The target is a TetR family transcriptional regulator from Pseudomonadota.

Target sequence: MTDDTAEIRRTSIGSQRNPASQEAILQAAEDILVEGGFGAFSIEAVARRAHAGKPTIYRWWPSRAALLLDVYQRQKYDASGTNTIAPDTGSIEGDVFTLLSGLFNYWYTGHAGDVFRSVIAEAQSDPTTRQALAAYMEDRYDQGGEMFRRAKVRGEVADWVEPKLAMEIVTSFAWQRLLTDRLDEDPGQLEEAVRLICMGFKTRR

Starting nanobody, numbered sequentially along the chain: QLQLVESGGGLVQAGGSMRLSCAASRNVDNYYVGWHRQAPGKQRELVAKILLIWKDYADSVKGRFTISRDNTKNTVYLQMNSLKVEDTAVYYCAAYDVFTPDTYWGQGTQVTVSS

The two are predicted to dock like this:
């Protein structure tokens, strides 16, 4: 399955001879966003910058949003220098606070917030984008679920808590702040929100 | 263990400007980093704090002081403009996480504002 996508096949002469790599396209997209902001981004601009045809780009990324999500995720990890999807601070409240505050910082600075808002907006009217967004979020929920799995081992989070659903609840607060342009509000409200949300996950005495 | 080192203090005339620096021994992106001050005979008070994009200031310094950070240097700055004699204090850098009890303090730097 995944191995077939990595192998060279003789099903299309164009795909076998394309000098542009997936990495070159991602780098071109990233460079456009860094240099000119979100307003400078288009598949046409990326194609020109990467010396690639638009059909080649669409073979790897079936939608504009799929490409944007890959660039968004790539830049998030590069900027932090660490994996922040499942922080390990020793408590579920510390982990969730670290995740959300890092996410707010990533969205607020640079172009990442505009990228993610655009993907969400496009998903409301485009099923291909909606599928890409849903797949992206499912992967993030699975990876971030590790915070809750660790907290269960510590006895801090109740056994019945489903980690992926817990992640969905946590990120729902973040999305609301993103979509209403309230990322820069008082972090004391974020602290209180984390306490409130985590009360629902914690083991009863 | 996290170490914090302040620099930039000294003597300045009222109305002048000064910039304090707080160098952290490691990355503090997910900590509140704040400047506190303590004048003789007074309690230590928060002056300004920063967590990523969030900044907060004491009312007495709003519009005059600016907190900022340089993530590439693990350094937080306090730019102090329009200094007043009542700004005279020892200024301490502190780093803390809301969900743990640990607070890390620097040694302090003296700021003296002469009239």

Every judgment of binding rests on a predicted interface score, and the structures too are computed rather than measured.

## Variant 1

Ile53→Phe replaces a binder CDR2 residue that touches target Asn105, Tyr108 and Asp184. Predicted affinity rises sharply, and the variant becomes the incumbent, the design on which further edits are made. Phe53 keeps those contacts and adds target Phe104, Thr109 and Leu183, suggesting that the ring fills the site better. Binder Asp29 gains a hydrogen bond to target Thr82, while binder Asn30 leaves target Thr98.

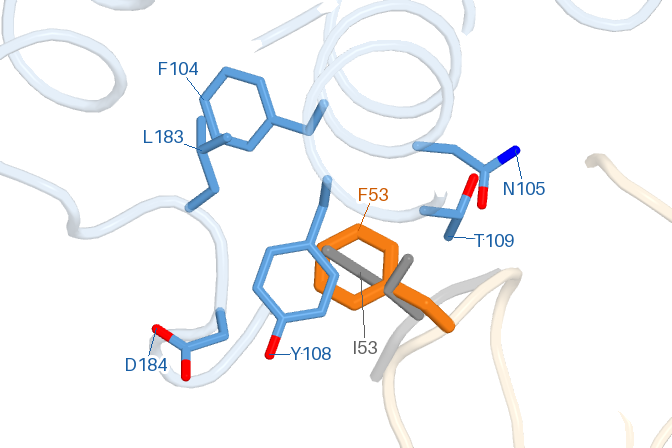
Ile53→Phe, old side chain gray and new orange, with target Phe104, Asn105, Tyr108, Thr109, Leu183 and Asp184 in blue. Each close-up shows one of several predicted models, with close polar atoms joined by dashes; only those that persist from model to model count as bonds in the text.

## Variant 2

In Asp29→Ser + Trp54→Met, the aspartate hydrogen-bonds to target Thr82. The tryptophan touches target Ser101, Phe104, Asp184 and Pro187 and hydrogen-bonds to the backbone of Leu183 and Glu185. The variant ranks far worse. It cannot be placed reliably on the target, so no contacts explain the loss.

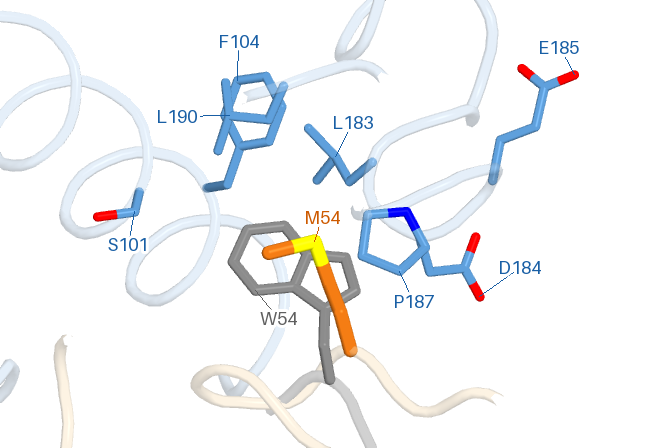
Trp54→Met beside target Ser101, Phe104, Glu185 and Pro187.

## Variant 3

Val98→Trp enlarges a CDR3 residue lying against target Glu191. The edit is predicted to be harmful. Trp98 additionally reaches target Phe97, Val194 and Arg195, but binder Phe99 loses target Glu93, Phe97 and Val194. The indole probably crowds its neighbor out.

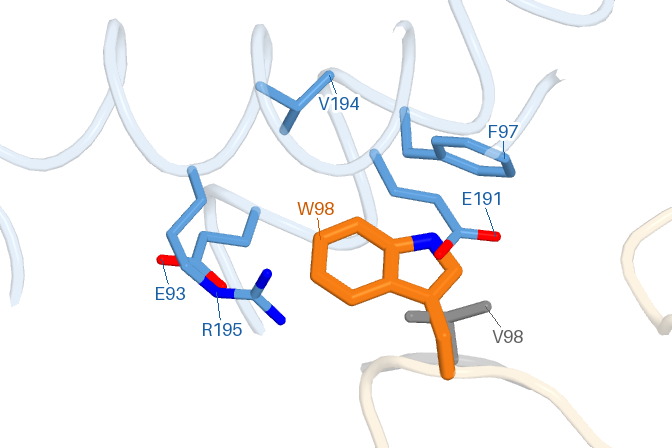
Val98→Trp near target Phe97, Glu191, Val194 and Arg195.

## Variant 4

Leu52→Trp + Thr100→Ser changes a CDR2 leucine touching target Ser101 and Asn105, and a CDR3 threonine without lasting contacts. The pair is superior by the score and is carried forward. Trp52 adds target Thr82 and Gly102 and a hydrogen bond to Ser101, whereas binder Ser100 stays unengaged, making the tryptophan the likelier, though unproven, cause. Binder Asn30 regains target Thr98, binder Phe99 reaches target Glu191, and binder Asp29 loses its hydrogen bond.

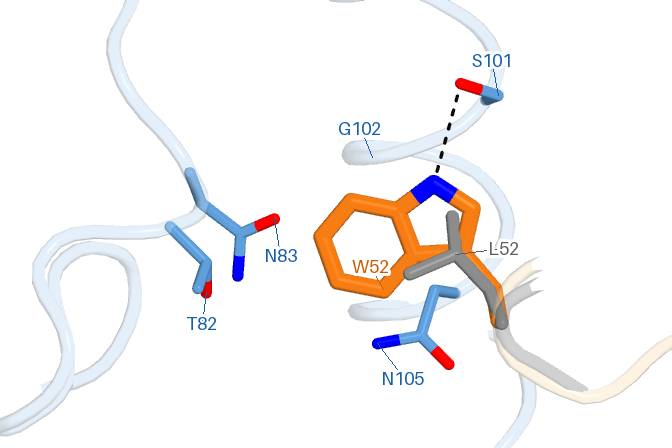
Leu52→Trp with target Thr82, Ser101, Gly102 and Asn105.

## Variant 5

Phe53→Asp puts a carboxylate where the ring meets target Phe104, Asn105, Tyr108, Thr109, Leu183 and Asp184. By the model, this variant is far less likely to bind than the incumbent. No dependable pose emerges, but a negative charge plausibly suits neither the hydrophobic neighbors nor target Asp184.

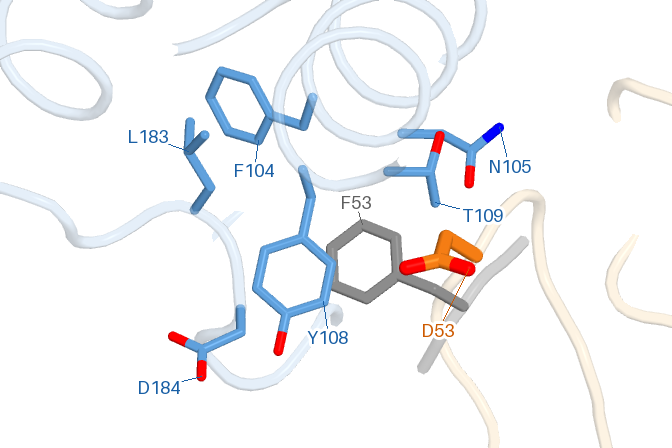
Phe53→Asp among target Phe104, Tyr108, Leu183 and Asp184.

## Variant 6

Phe53→Tyr + Phe99→Leu alters the ring beside target Tyr108 and a CDR3 ring spanning target Glu93, Gly94, Phe97, Glu191, Val194 and Arg195. Predicted affinity falls steeply. With the binder's placement uncertain, the added hydroxyl and the lost ring both remain possible causes.

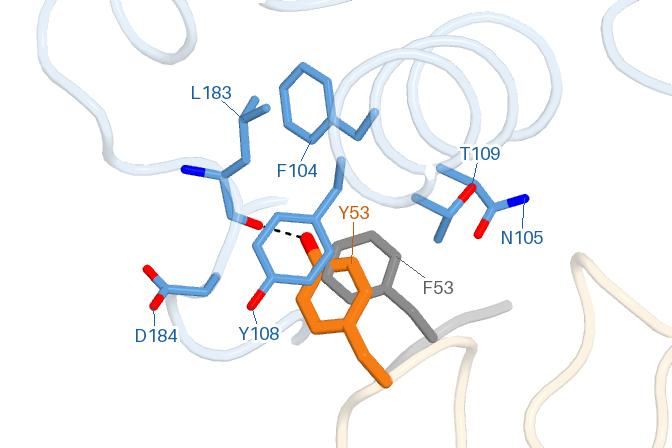
Phe53→Tyr with target Phe104, Tyr108 and Asp184.

## Variant 7

Trp52→Gly + Phe53→Met exchanges adjacent rings that together cover the target helix from Ser101 to Thr109. The result is far inferior by the score. Gly52 only grazes target Asn105, and Met53 loses target Asn105 and Thr109. Binder Trp54 gains target Leu190, apparently too little to offset the reduced packing.

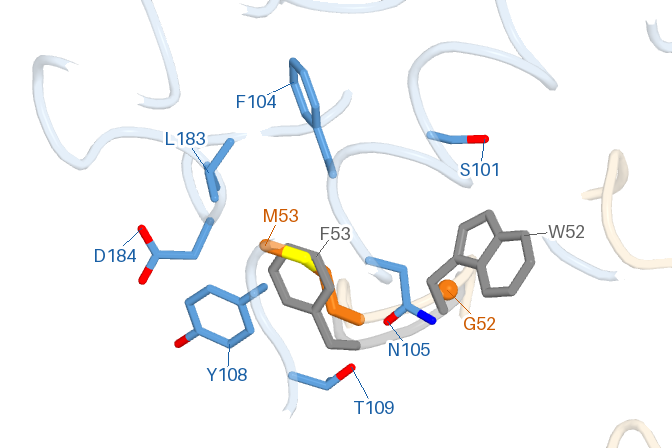
Trp52→Gly + Phe53→Met along target Ser101, Asn105, Tyr108 and Thr109.

## Variant 8

In Asn30→Asp + Trp52→Tyr, the CDR1 asparagine rests on target Thr98 and the tryptophan on target Thr82, Ser101, Gly102 and Asn105. The variant ranks worse. Asp30 scarcely reaches target Thr98, Tyr52 loses target Thr82 and the Ser101 hydrogen bond, and binder Phe53 slips from target Phe104. Either edit could account for the looser fit.

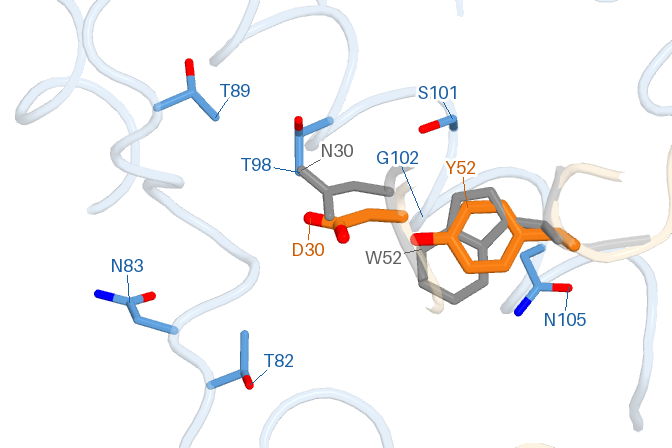
Asn30→Asp + Trp52→Tyr near target Thr82, Thr98 and Ser101.

## Variant 9

Phe53→Ile restores the starting residue in the site lined by target Phe104, Tyr108 and Leu183. The reversal is predicted to be very harmful. Isoleucine retains only target Asn105, Tyr108 and Asp184, mirroring variant 1 and supporting the idea that the ring's reach matters.

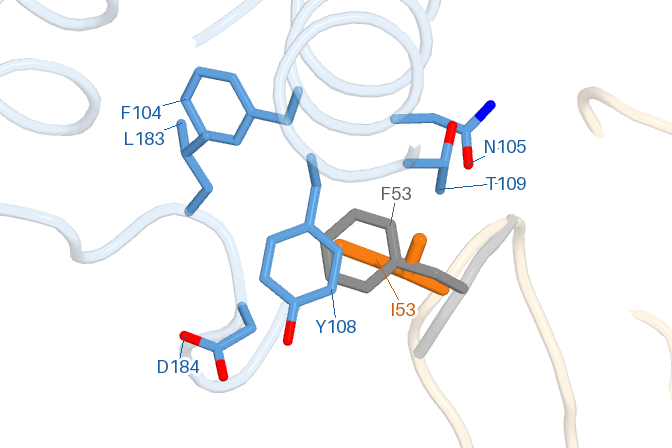
Phe53→Ile with target Phe104, Tyr108, Thr109 and Leu183.

## Variant 10

Trp52→His + Trp54→Phe replaces the indoles that hydrogen-bond to target Ser101 and the Glu185 backbone, respectively. Predicted affinity drops a long way. Both bonds disappear, His52 loses target Thr82, Phe54 loses target Ser101 and Phe104, and binder Tyr32 leaves target Pro187. Aromatic character alone seems insufficient for this pair.

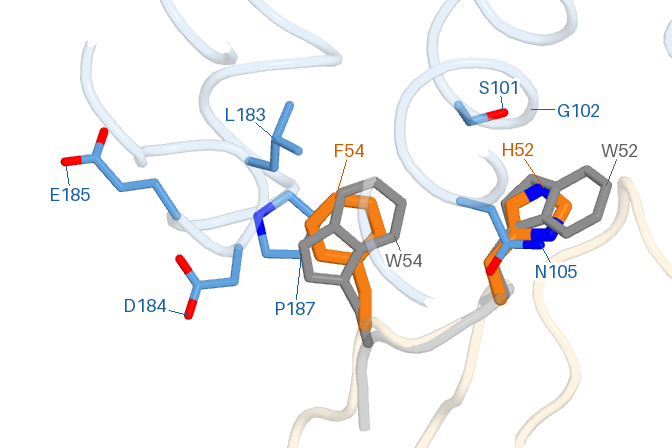
Trp52→His + Trp54→Phe beside target Ser101, Asn105, Glu185 and Pro187.

## Variant 11

Trp54→Ser changes only the indole lying against target Ser101, Phe104, Asp184 and Pro187. The model finds binding much less likely and settles on no trustworthy pose. Serine is presumably too short to supply either that packing or the hydrogen bond to the target's Glu185 backbone.

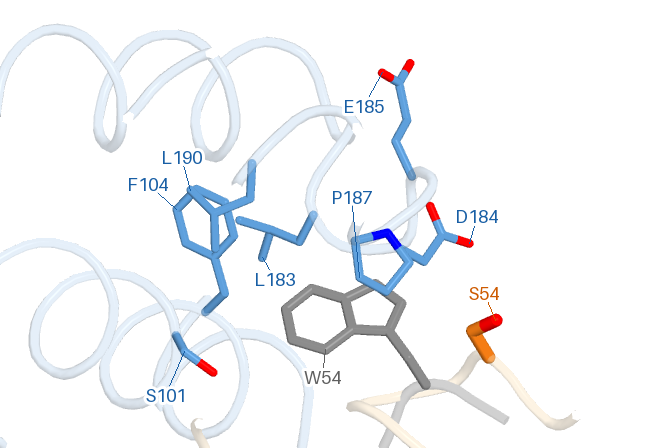
Trp54→Ser among target Phe104, Asp184, Glu185 and Pro187.

## Variant 12

Tyr32→Val + Trp52→Leu alters a CDR1 tyrosine that touches target Pro187 and hydrogen-bonds to Glu191, plus the indole bonded to target Ser101. It ranks far below the incumbent. Val32 makes no persistent contact and Leu52 merely lies against target Ser101 and Asn105, although binder Val98 gains target Phe97. Both losses may contribute.

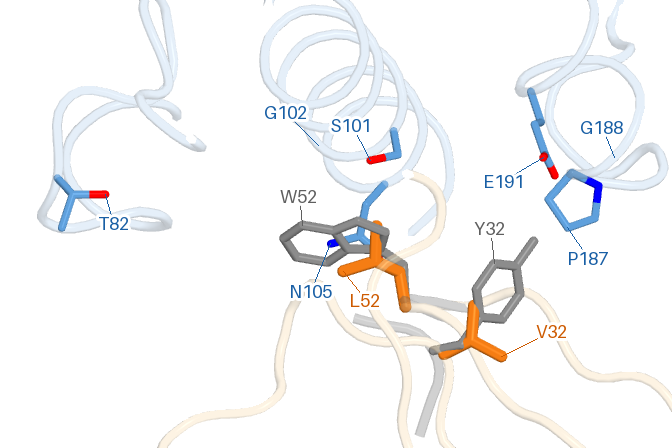
Tyr32→Val + Trp52→Leu with target Ser101, Asn105, Pro187 and Glu191.

## Variant 13

Phe53→Ile + Asp102→Glu changes the ring beside target Tyr108 and a CDR3 aspartate with no regular target partner. The pair is markedly inferior by the score. Ile53 again loses target Phe104, Thr109 and Leu183, binder Glu102 remains unengaged, and binder Trp54 gains target Leu190. Variant 9 suggests that the isoleucine suffices to explain the decline.

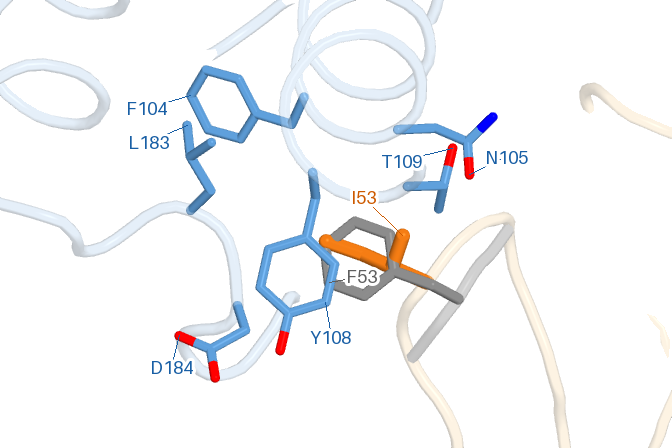
Phe53→Ile near target Phe104, Thr109 and Leu183.

## Variant 14

Phe53→Tyr + Trp54→Arg edits two residues that both touch target Phe104 and Asp184. The combination is predicted to be severely harmful, and its pose is unresolved. Losing the indole is a plausible cause given variant 11, but the tyrosine's share is unknown.

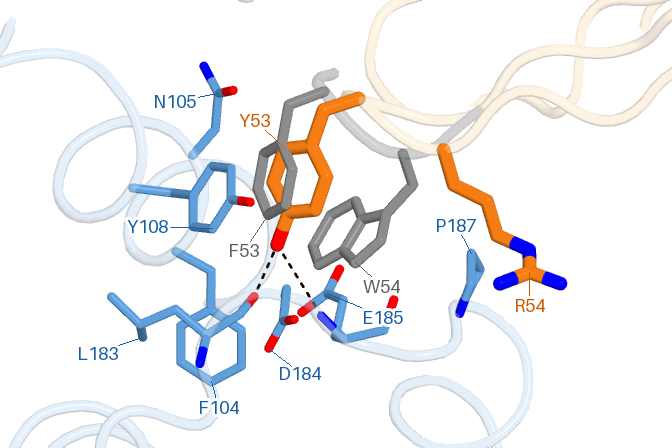
Phe53→Tyr + Trp54→Arg with target Phe104, Tyr108, Asp184 and Glu185.

## Variant 15

In Tyr31→Leu + Val98→Pro, the CDR1 tyrosine has no stable target contact and the valine touches target Glu191. The variant ranks better and becomes the incumbent. Pro98 keeps target Glu191 and adds Phe97 without displacing binder Phe99, while Leu31 finds no steady partner. Proline may also stiffen CDR3, though neither edit is tested alone.

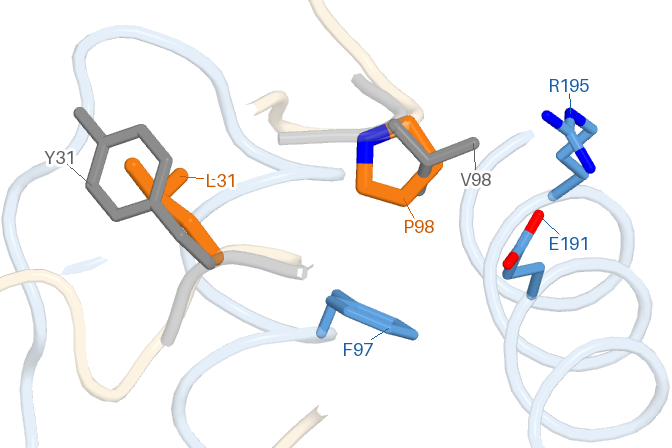
Tyr31→Leu + Val98→Pro with target Phe97, Glu191 and Arg195.

## Variant 16

Tyr32→Gln + Trp52→Tyr replaces the hydrogen-bond partners of target Glu191 and Ser101. Predicted affinity falls sharply. Gln32 only brushes target Glu191, Tyr52 loses target Thr82, and both bonds vanish. Binder Asn30 also leaves target Thr98. These losses appear to outweigh contacts gained by binder Phe53 and Trp54 with target Leu183 and Asp184, respectively.

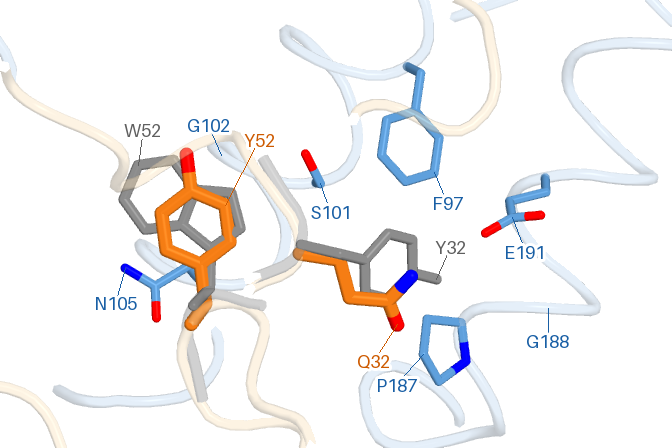
Tyr32→Gln + Trp52→Tyr near target Ser101, Asn105, Pro187 and Glu191.

## Variant 17

Phe53→Leu + Phe99→Asn swaps one ring now touching target Asn105, Tyr108, Thr109 and Asp184, and another bridging target Phe97 and Val194. Binding is far less likely, by the model. Leu53 trades target Thr109 for Phe104, and binder Trp52 loses target Thr82. Asn99 just skims target Glu93, Gly94 and Phe97, the larger loss of contact and perhaps the main cause.

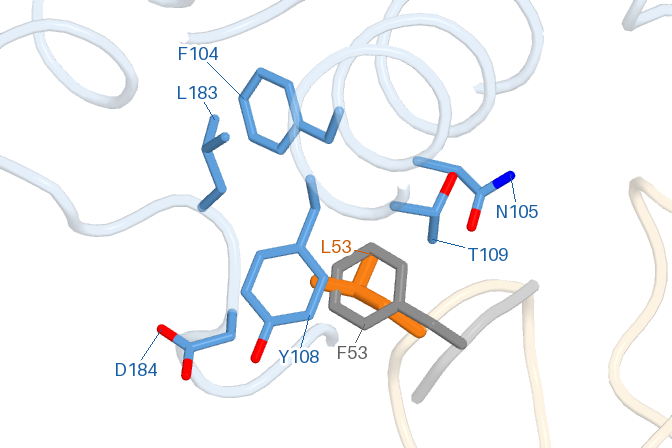
Phe53→Leu among target Phe104, Asn105, Tyr108 and Thr109.

## Variant 18

Tyr32→Met + Phe99→Glu replaces two rings that both contact target Glu191. The variant ranks far worse, and the incumbent stands. No reliable pose is available, although a carboxylate near target Glu93 and Glu191 could be repelled, and methionine lacks the tyrosine's hydroxyl.

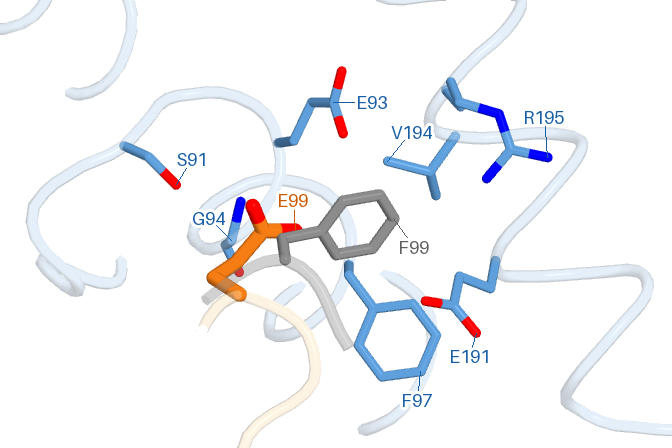
Phe99→Glu with target Glu93, Phe97, Glu191 and Val194.

## Final design

The best design is variant 15, carrying Tyr31→Leu + Leu52→Trp + Ile53→Phe + Val98→Pro + Thr100→Ser. It ranks far better than the start, and its interface is predicted with confidence.

Final sequence: QLQLVESGGGLVQAGGSMRLSCAASRNVDNLYVGWHRQAPGKQRELVAKILWFWKDYADSVKGRFTISRDNTKNTVYLQMNSLKVEDTAVYYCAAYDPFSPDTYWGQGTQVTVSS

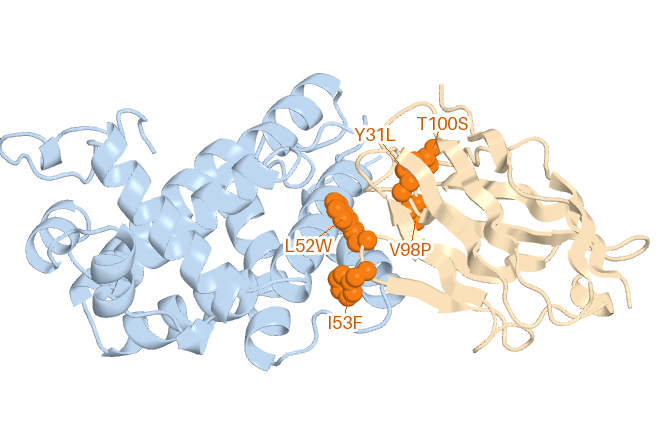
The final complex, with the target pale blue, the binder pale orange and side chains that differ from the start as orange spheres.

## What the predictions favor

The predictions favor three consecutive aromatic residues in the binder's CDR2. Phe53, against target Asn105, Tyr108, Thr109 and Asp184, has the clearest support, since isoleucine or aspartate alone ranks far worse. Binder Trp52 and Trp54 combine broad packing with hydrogen bonds to target Ser101 and the Glu185 backbone. Serine alone at position 54 is predicted to be very harmful, whereas the evidence for position 52 comes from paired edits.

Paired edits also argue for keeping binder Tyr32, which hydrogen-bonds to target Glu191, and binder Phe99, which spans target Phe97 and Val194. A compact residue such as proline appears to suit binder position 98, while positions 31, 100 and 102 make no consistent contact. The model disfavors shrinking the interface rings, replacing them with charged side chains, and adding bulk at position 98 that competes with binder Phe99.